Reading an antibody interface on a Persephonella PH domain-containing protein

The surface this antibody Fv covers, on a PH domain-containing protein from Persephonella, is a patchwork of strands and loops that mixes acidic, basic and hydrophobic side chains. Every structure and outcome here is computed, and none has been confirmed by experiment.

Target: MFVQIDEGVYINSDMVTAVELSVVSSEPYGEIFRWAFYTNAGEKSVFFSKDFDSREEAENWFENIRFMINKG

Starting design: VH: QITLKESGPTLVKPTQTLTLTCTFSGFSLSTKRVGVSWIRQPPGKALEWLASILWNDKKYYNPSLKSRLTVTKDTSKNQVVLTMTNMDPVDTATYYCARIYFLKMAYWGQGTLVTVSS VL: DIQMTQSPSSLSTSVGDRVTITCRASQDVDTLLAWYQQKPGKAPKLLIYDATSLLSGVASRFSGSGSGTDFTFTISSLQPEDVATYFCQQLKSANTTFGQGTKLEIK

Here is the predicted structure of the unmutated complex.
Amino acid sequence: MFVQIDEGVYINSDMVTAVELSVVSSEPYGEIFRWAFYTNAGEKSVFFSKDFDSREEAENWFENIRFMINKG
Amino acid sequence: QITLKESGPTLVKPTQTLTLTCTFSGFSLSTKRVGVSWIRQPPGKALEWLASILWNDKKYYNPSLKSRLTVTKDTSKNQVVLTMTNMDPVDTATYYCARIYFLKMAYWGQGTLVTVSS
Amino acid sequence: DIQMTQSPSSLSTSVGDRVTITCRASQDVDTLLAWYQQKPGKAPKLLIYDATSLLSGVASRFSGSGSGTDFTFTISSLQPEDVATYFCQQLKSANTTFGQGTKLEIK
């Protein structure tokens, strides 16, 4: 099942092998939180969700994604 | 629908001050993590970032040009204004404004060519 | 300042060929790198953000990979409409910088 994880970014949930919260630091925004979705497919092995301001926002978003995946 | 458009003079004499206005629609500069950036491109050359202004009124300037640049916003008019002092023929370029959301610059104006010449 | 060095500066190849363009950052930029397409007289068009994420409406033949300092942009099968100049951009620092561009032509 294809699940949207950002504007114009879809992943095949059946091909995801791991998910982890990724945190990067950028000068304008400080810490930016996003989910990394690891896949076994092709040249592109990781896909990032949209960016979040906080760990809490990222975790709330991921709960909604897990719910959508479990429905499928 | 998000759009941006640059306006201002297309011909400027050396030493004059350039003032460009970016007028946009479909988004607000009061929205968290949103900003507007100014980028220029001399004919046939690479893009050069000039300045950014964010929703929280933080401003960032290209260090090599910062003494010449000022960026301001009017959130109620959906406008961002760039001022660049002491223009020189080497500043001849197409000037763009672009929306930045977090770290994604997906929406650009069409650009305006500014020629600096006697 | 973070300098971005693109390679090659120009490339001429055939329709259907695989195209690879590289970008090297002078400092670690994590995955905070974007790829743009620009056609003459037009504004840059964002294709890829966060090193690997395709923007909505961008064809699947475009891809990006890498992290840290070494990044690759690939067109899996070159199409006539892909003739353009391609740029990378780092967004790690507030002083965001662009690569010098790669001009892609069809021969």

Binder residues carry H: or L: for the heavy or light chain, and target residues have no prefix. Numbering is sequential along each chain. Each variant is built on the best design so far and compared with it.

Do T to Q at position L:52 and A to N at L:94 leave the target bound more firmly? No, about as firmly, by prediction. L:Q52 reaches F48 and L:N94 adds a hydrogen bond to E27, but L:T31 loses F48 and position L:94 loses P28. These changes may cancel, and the starting design stays.

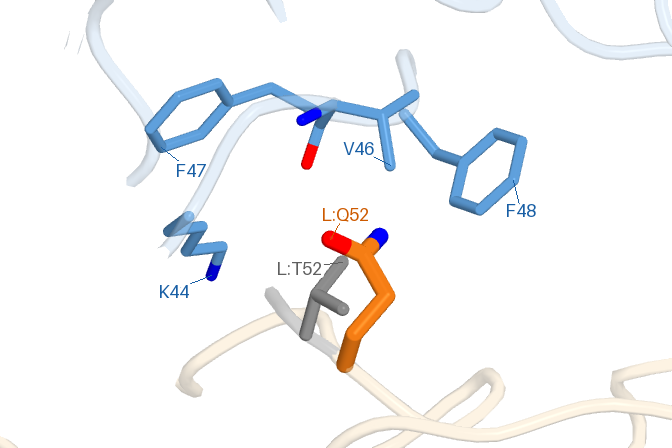
T to Q at L:52 near K44, V46 and F48, with the old side chain gray, the new one orange and target residues blue. The close-ups each come from a single predicted structure, whose polar contacts are dashed; a bond that most other predictions lack is treated as absent in the text.

Does A to R at position L:94 disrupt association with the target? Yes, predicted association weakens. The alanine fits against E27 and P28, where arginine may be too long, although the variant yields no reliable structure to check.

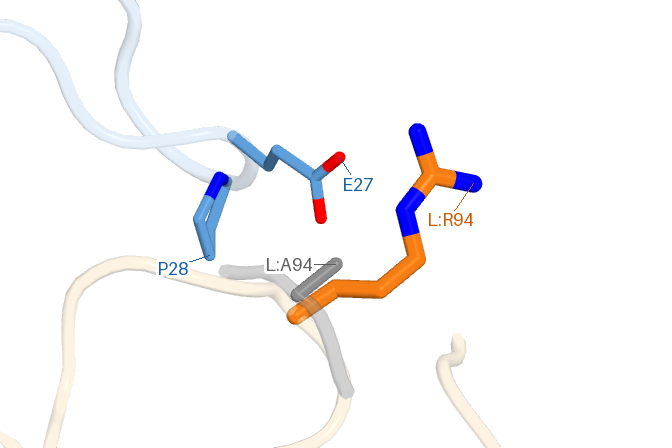
A to R at L:94 beside E27 and P28.

Is a variant with R to M at position H:33 and A to S at L:94 worth synthesizing for tighter binding? Yes, it is predicted to bind better, and both substitutions carry forward. Methionine gives up arginine's salt bridge to D53 and side-chain hydrogen bond to Y29, yet still lies against both. Serine adds a hydrogen bond to E27 while keeping P28. Elsewhere, H:F102 gains contact with I32 and H:L103 with S26. Neither substitution can be credited alone.

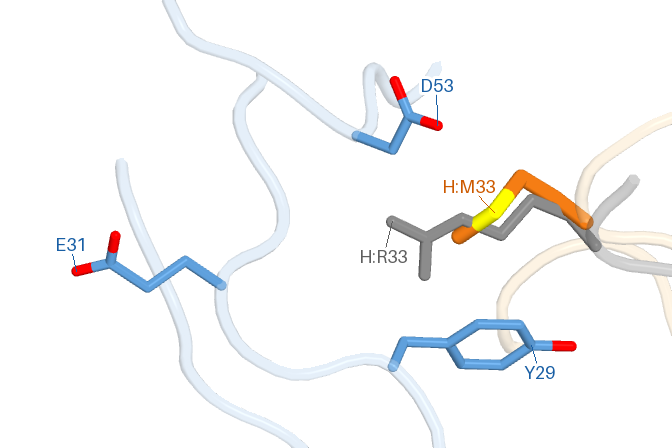
R to M at H:33 beside Y29, E31 and D53.

Would Y to D at position H:101 hold the target more firmly? No, less firmly in the model. Tyrosine only grazes Y29, and aspartate makes no lasting contact. L:L91 also loses its backbone hydrogen bond to S26, so the ring may support the surrounding loops.

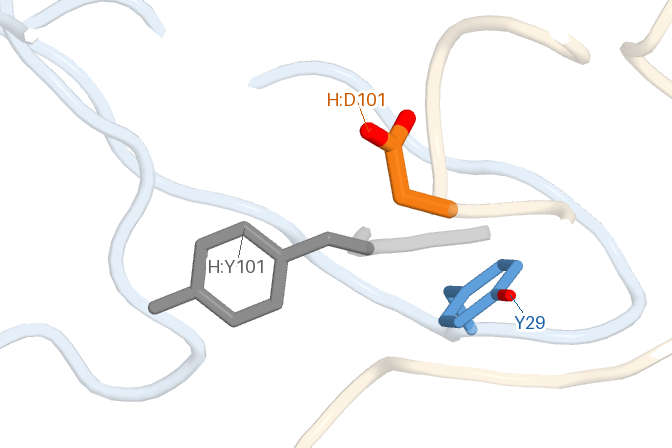
Y to D at H:101 near Y29.

Do M to Y at position H:33 and F to L at H:102 disrupt association? Yes, the predicted loss is large. Methionine rested on Y29 and D53, and phenylalanine on I32, D51, F52 and D53. Reshaping both may spoil that fit, but the variant cannot be placed reliably.

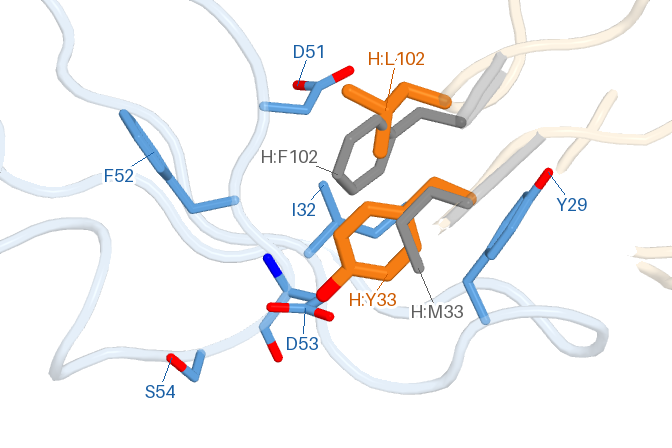
M to Y at H:33 and F to L at H:102, overlaid on the earlier pose near Y29, I32 and D53.

Are M to Q at position H:33 and I to D at H:100 worth making? No, weaker binding is expected. H:D100 hydrogen-bonds to Y29, which isoleucine only brushed, but positions H:33 and H:102 both lose their backbone hydrogen bonds to it. L:T31 also loses its bond to R34. The new contact seems a poor exchange.

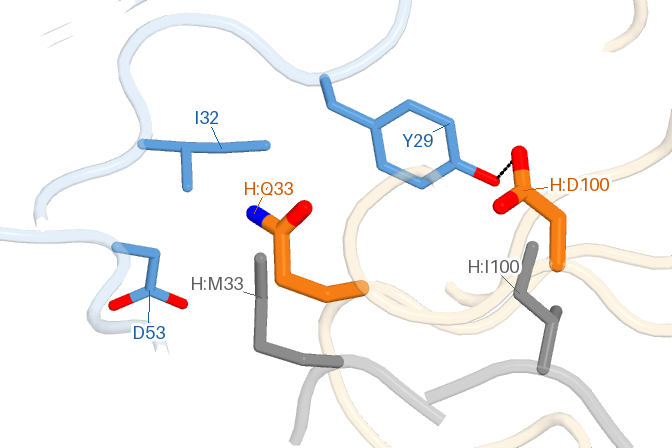
M to Q at H:33 and I to D at H:100 near Y29, I32 and D53.

Does K to Y at position L:92 give a firmer hold? No, the computed hold is weaker. The backbone pairing with E27 survives, but lysine's hydrogen bond to the S25 backbone goes, as does the bond from L:L91 to S26. A bulky ring may shift this loop against the target's strand.

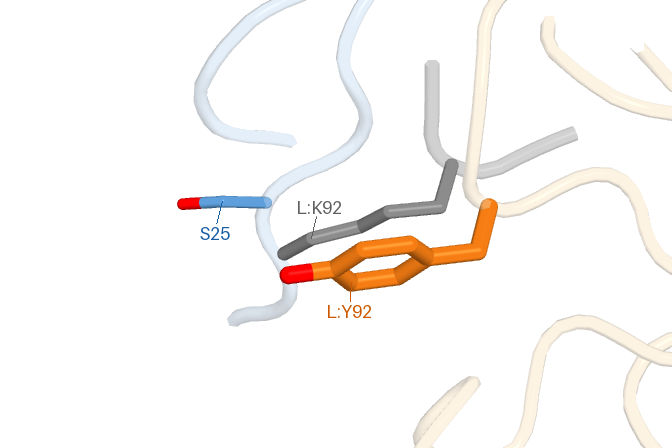
K to Y at L:92 beside S25.

Is association disrupted by M to G at position H:33 with K to L at L:92? Yes, according to the prediction. Both positions keep only backbone hydrogen bonds, and H:F102 loses I32, F52 and D53 while gaining Y29. Removing methionine may leave that ring unsupported, though leucine could share the blame.

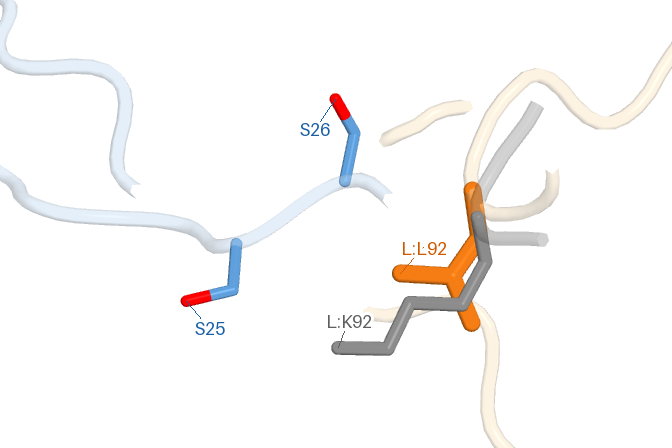
K to L at L:92 beside S25 and S26.

Is K to F at position L:92 worth synthesizing? No, it is predicted to bind worse. As with tyrosine, the hydrogen bonds to S25 and S26 disappear, and here H:F102 also loses its backbone bond to Y29. Aromatic bulk appears to suit this position poorly.

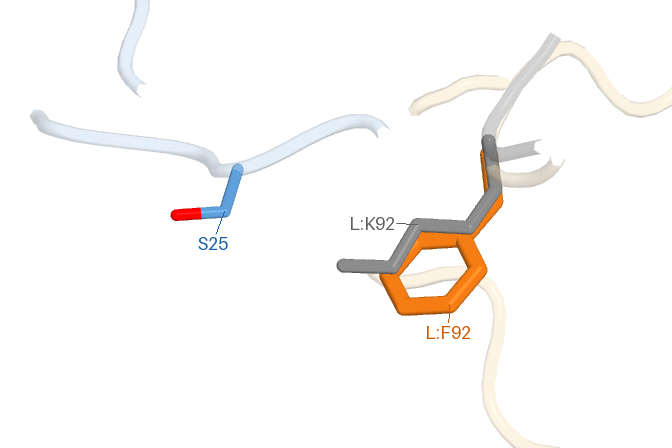
K to F at L:92 beside S25.

Might S to G at position L:53 secure the target more firmly? No, predicted binding is about the same, and serine stays. It only skims K44 and F48, and glycine still skims K44, so there is probably little to lose.

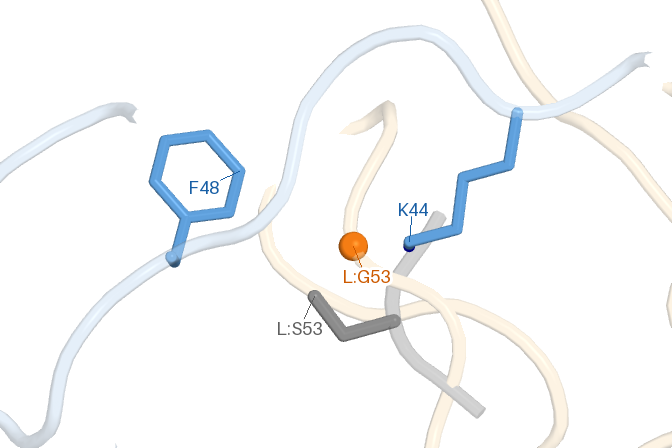
S to G at L:53 near K44 and F48.

Does K to T at position L:92 disrupt association? No, modelled association is essentially unaffected, and lysine is retained. Threonine also loses the S25 hydrogen bond, so that bond alone is unlikely to explain the earlier setbacks. A small polar side chain may leave the backbone better placed against S26 and E27 than a large hydrophobic one does.

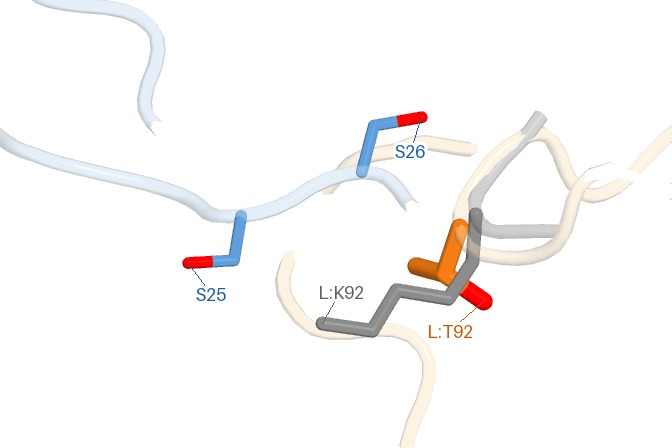
K to T at L:92 beside S25 and S26.

Is T to I at position L:52 worth making for tighter binding? Yes, predicted binding improves, and this becomes the best design so far. Isoleucine keeps the backbone hydrogen bond to K44 and adds packing against V46 and F48, while L:D50 also meets F48. Its branched hydrocarbon plausibly suits this hydrophobic patch better than threonine does, or the earlier glutamine, which reached F48 but not V46.

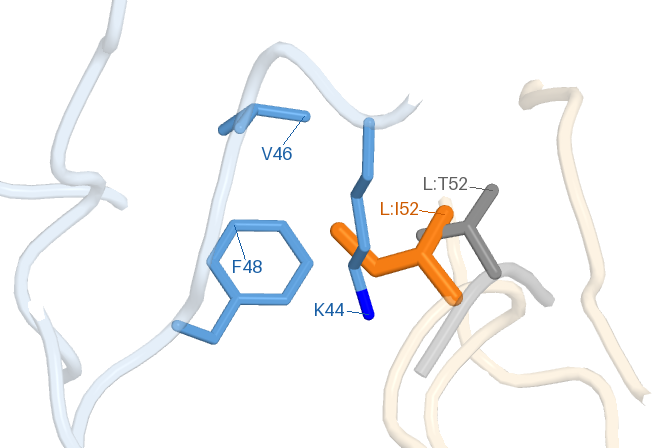
T to I at L:52 beside K44, V46 and F48.

Do T to I at position L:31 and S to A at L:94 tighten the hold? No, the computed hold is similar, and neither is kept. Isoleucine trades a hydrogen bond to R34 for contact with V24, which L:D30 loses. Alanine drops serine's side-chain bond to E27 but still fits against E27 and P28. Those two bonds may be modest contributors, or the new packing may compensate.

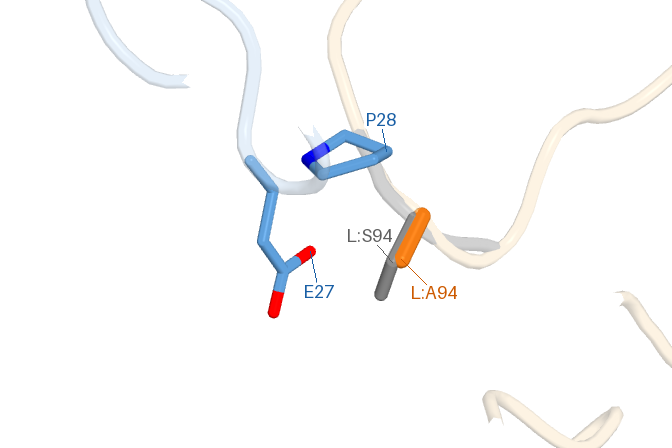
S to A at L:94 beside E27 and P28.

Would S to T at position L:93 disturb association? No, it is predicted to change little, so serine remains. Both residues make only glancing contact with E27 and P28, apparently leaving the extra methyl group little to do.

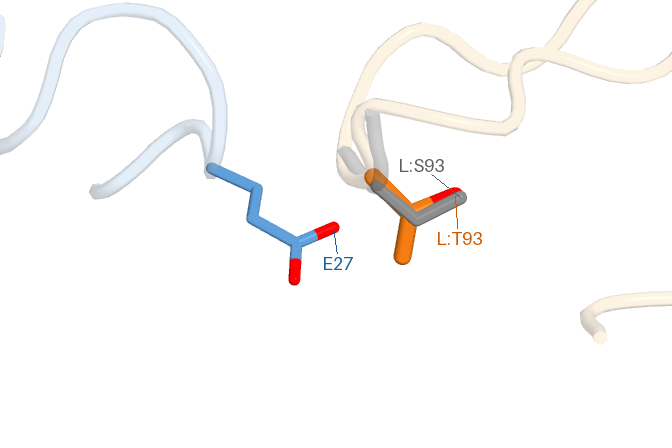
S to T at L:93 near E27.

Do Y to T at position H:101 and F to Y at H:102 merit synthesis? No, far weaker binding is expected. Threonine still grazes Y29, and tyrosine keeps all of phenylalanine's partners, so the contacts do not explain the drop. The added hydroxyl or the missing H:101 ring could be responsible.

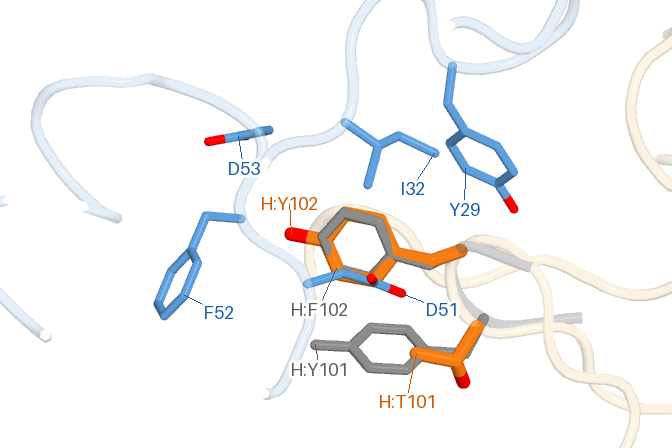
Y to T at H:101 and F to Y at H:102 near Y29, I32 and F52.

Does F to N at position H:102, on its own, leave the target bound more firmly? No, far less firmly in the model. Asparagine hydrogen-bonds to D6 and the D51 backbone in a shifted pose, but abandons Y29, I32, F52 and D53. Polar bonds seem unable to replace the ring's broad packing.

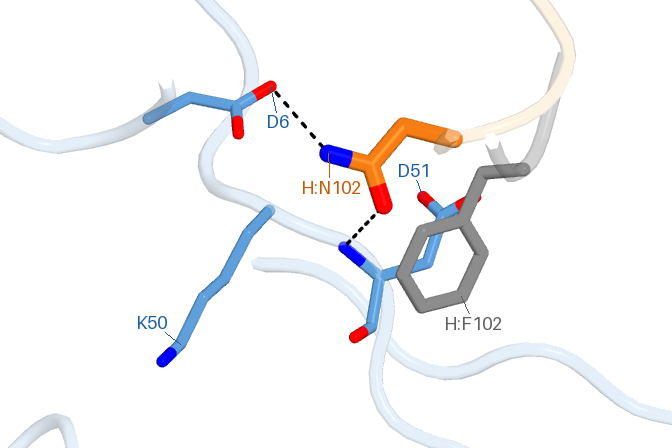
F to N at H:102 near D6, K50 and D51, with the old binder overlaid on the new pose.

Does F to N at position H:102 disrupt association when paired with L to Y at L:32? Yes, severely, by prediction. L:L32 lay against V24 and S26, and tyrosine there brings no apparent rescue for the lost phenylalanine. Without a dependable structure, its own effect is unclear.

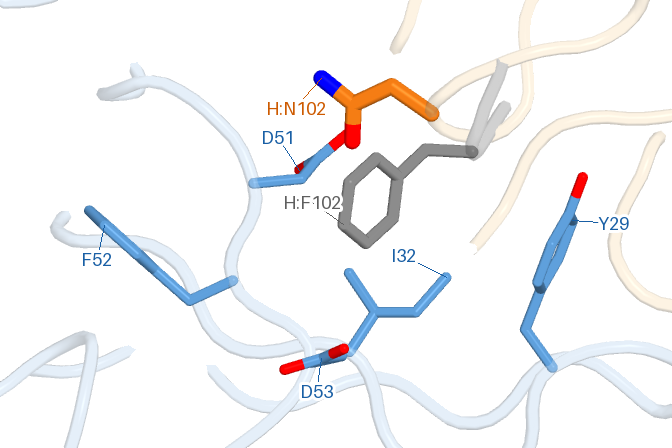
F to N at H:102, overlaid on the earlier pose near Y29, I32 and F52.

Is Y to D at position H:60 worth synthesizing? Probably not, as predicted binding looks unchanged, and tyrosine stays. Contact with P28 fades and L:S94 loses its side-chain bond to E27. New contacts from H:L54 to Y29 and L:S56 to E7 may offset this.

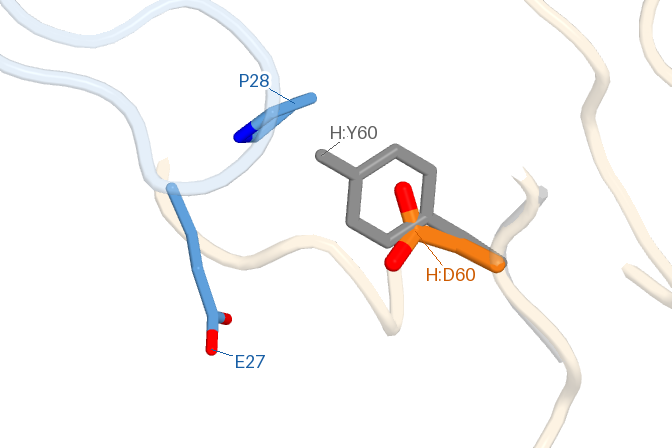
Y to D at H:60 near E27 and P28.

The best design overall carries R to M at H:33, T to I at L:52 and A to S at L:94. It is predicted to bind far better than the start, with moderate confidence in the modelled interface.

Final design: VH: QITLKESGPTLVKPTQTLTLTCTFSGFSLSTKMVGVSWIRQPPGKALEWLASILWNDKKYYNPSLKSRLTVTKDTSKNQVVLTMTNMDPVDTATYYCARIYFLKMAYWGQGTLVTVSS VL: DIQMTQSPSSLSTSVGDRVTITCRASQDVDTLLAWYQQKPGKAPKLLIYDAISLLSGVASRFSGSGSGTDFTFTISSLQPEDVATYFCQQLKSSNTTFGQGTKLEIK

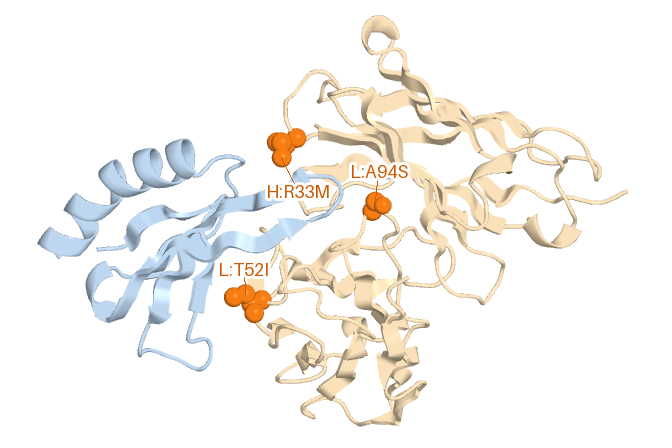
The final complex, with the target pale blue, the binder pale orange and side chains that differ from the start as orange spheres.

Against this target, the predictions favor phenylalanine at H:102, spread across I32 and D51 to D53, with H:M33, H:W55 and H:L103 gathered around Y29. They favor a hydrophobic side chain such as isoleucine at L:52, over V46 and F48. Along S25 to P28, they favor preserved backbone hydrogen bonds, with lysine or threonine at L:92 and a compact residue at L:94, although H:M33 and L:S94 show their benefit only as a pair. Positions L:53, L:93 and H:60 tolerate the substitutions tried. The changes to avoid, by prediction, are replacing H:F102, putting aspartate at H:101, an aromatic ring at L:92 or arginine at L:94.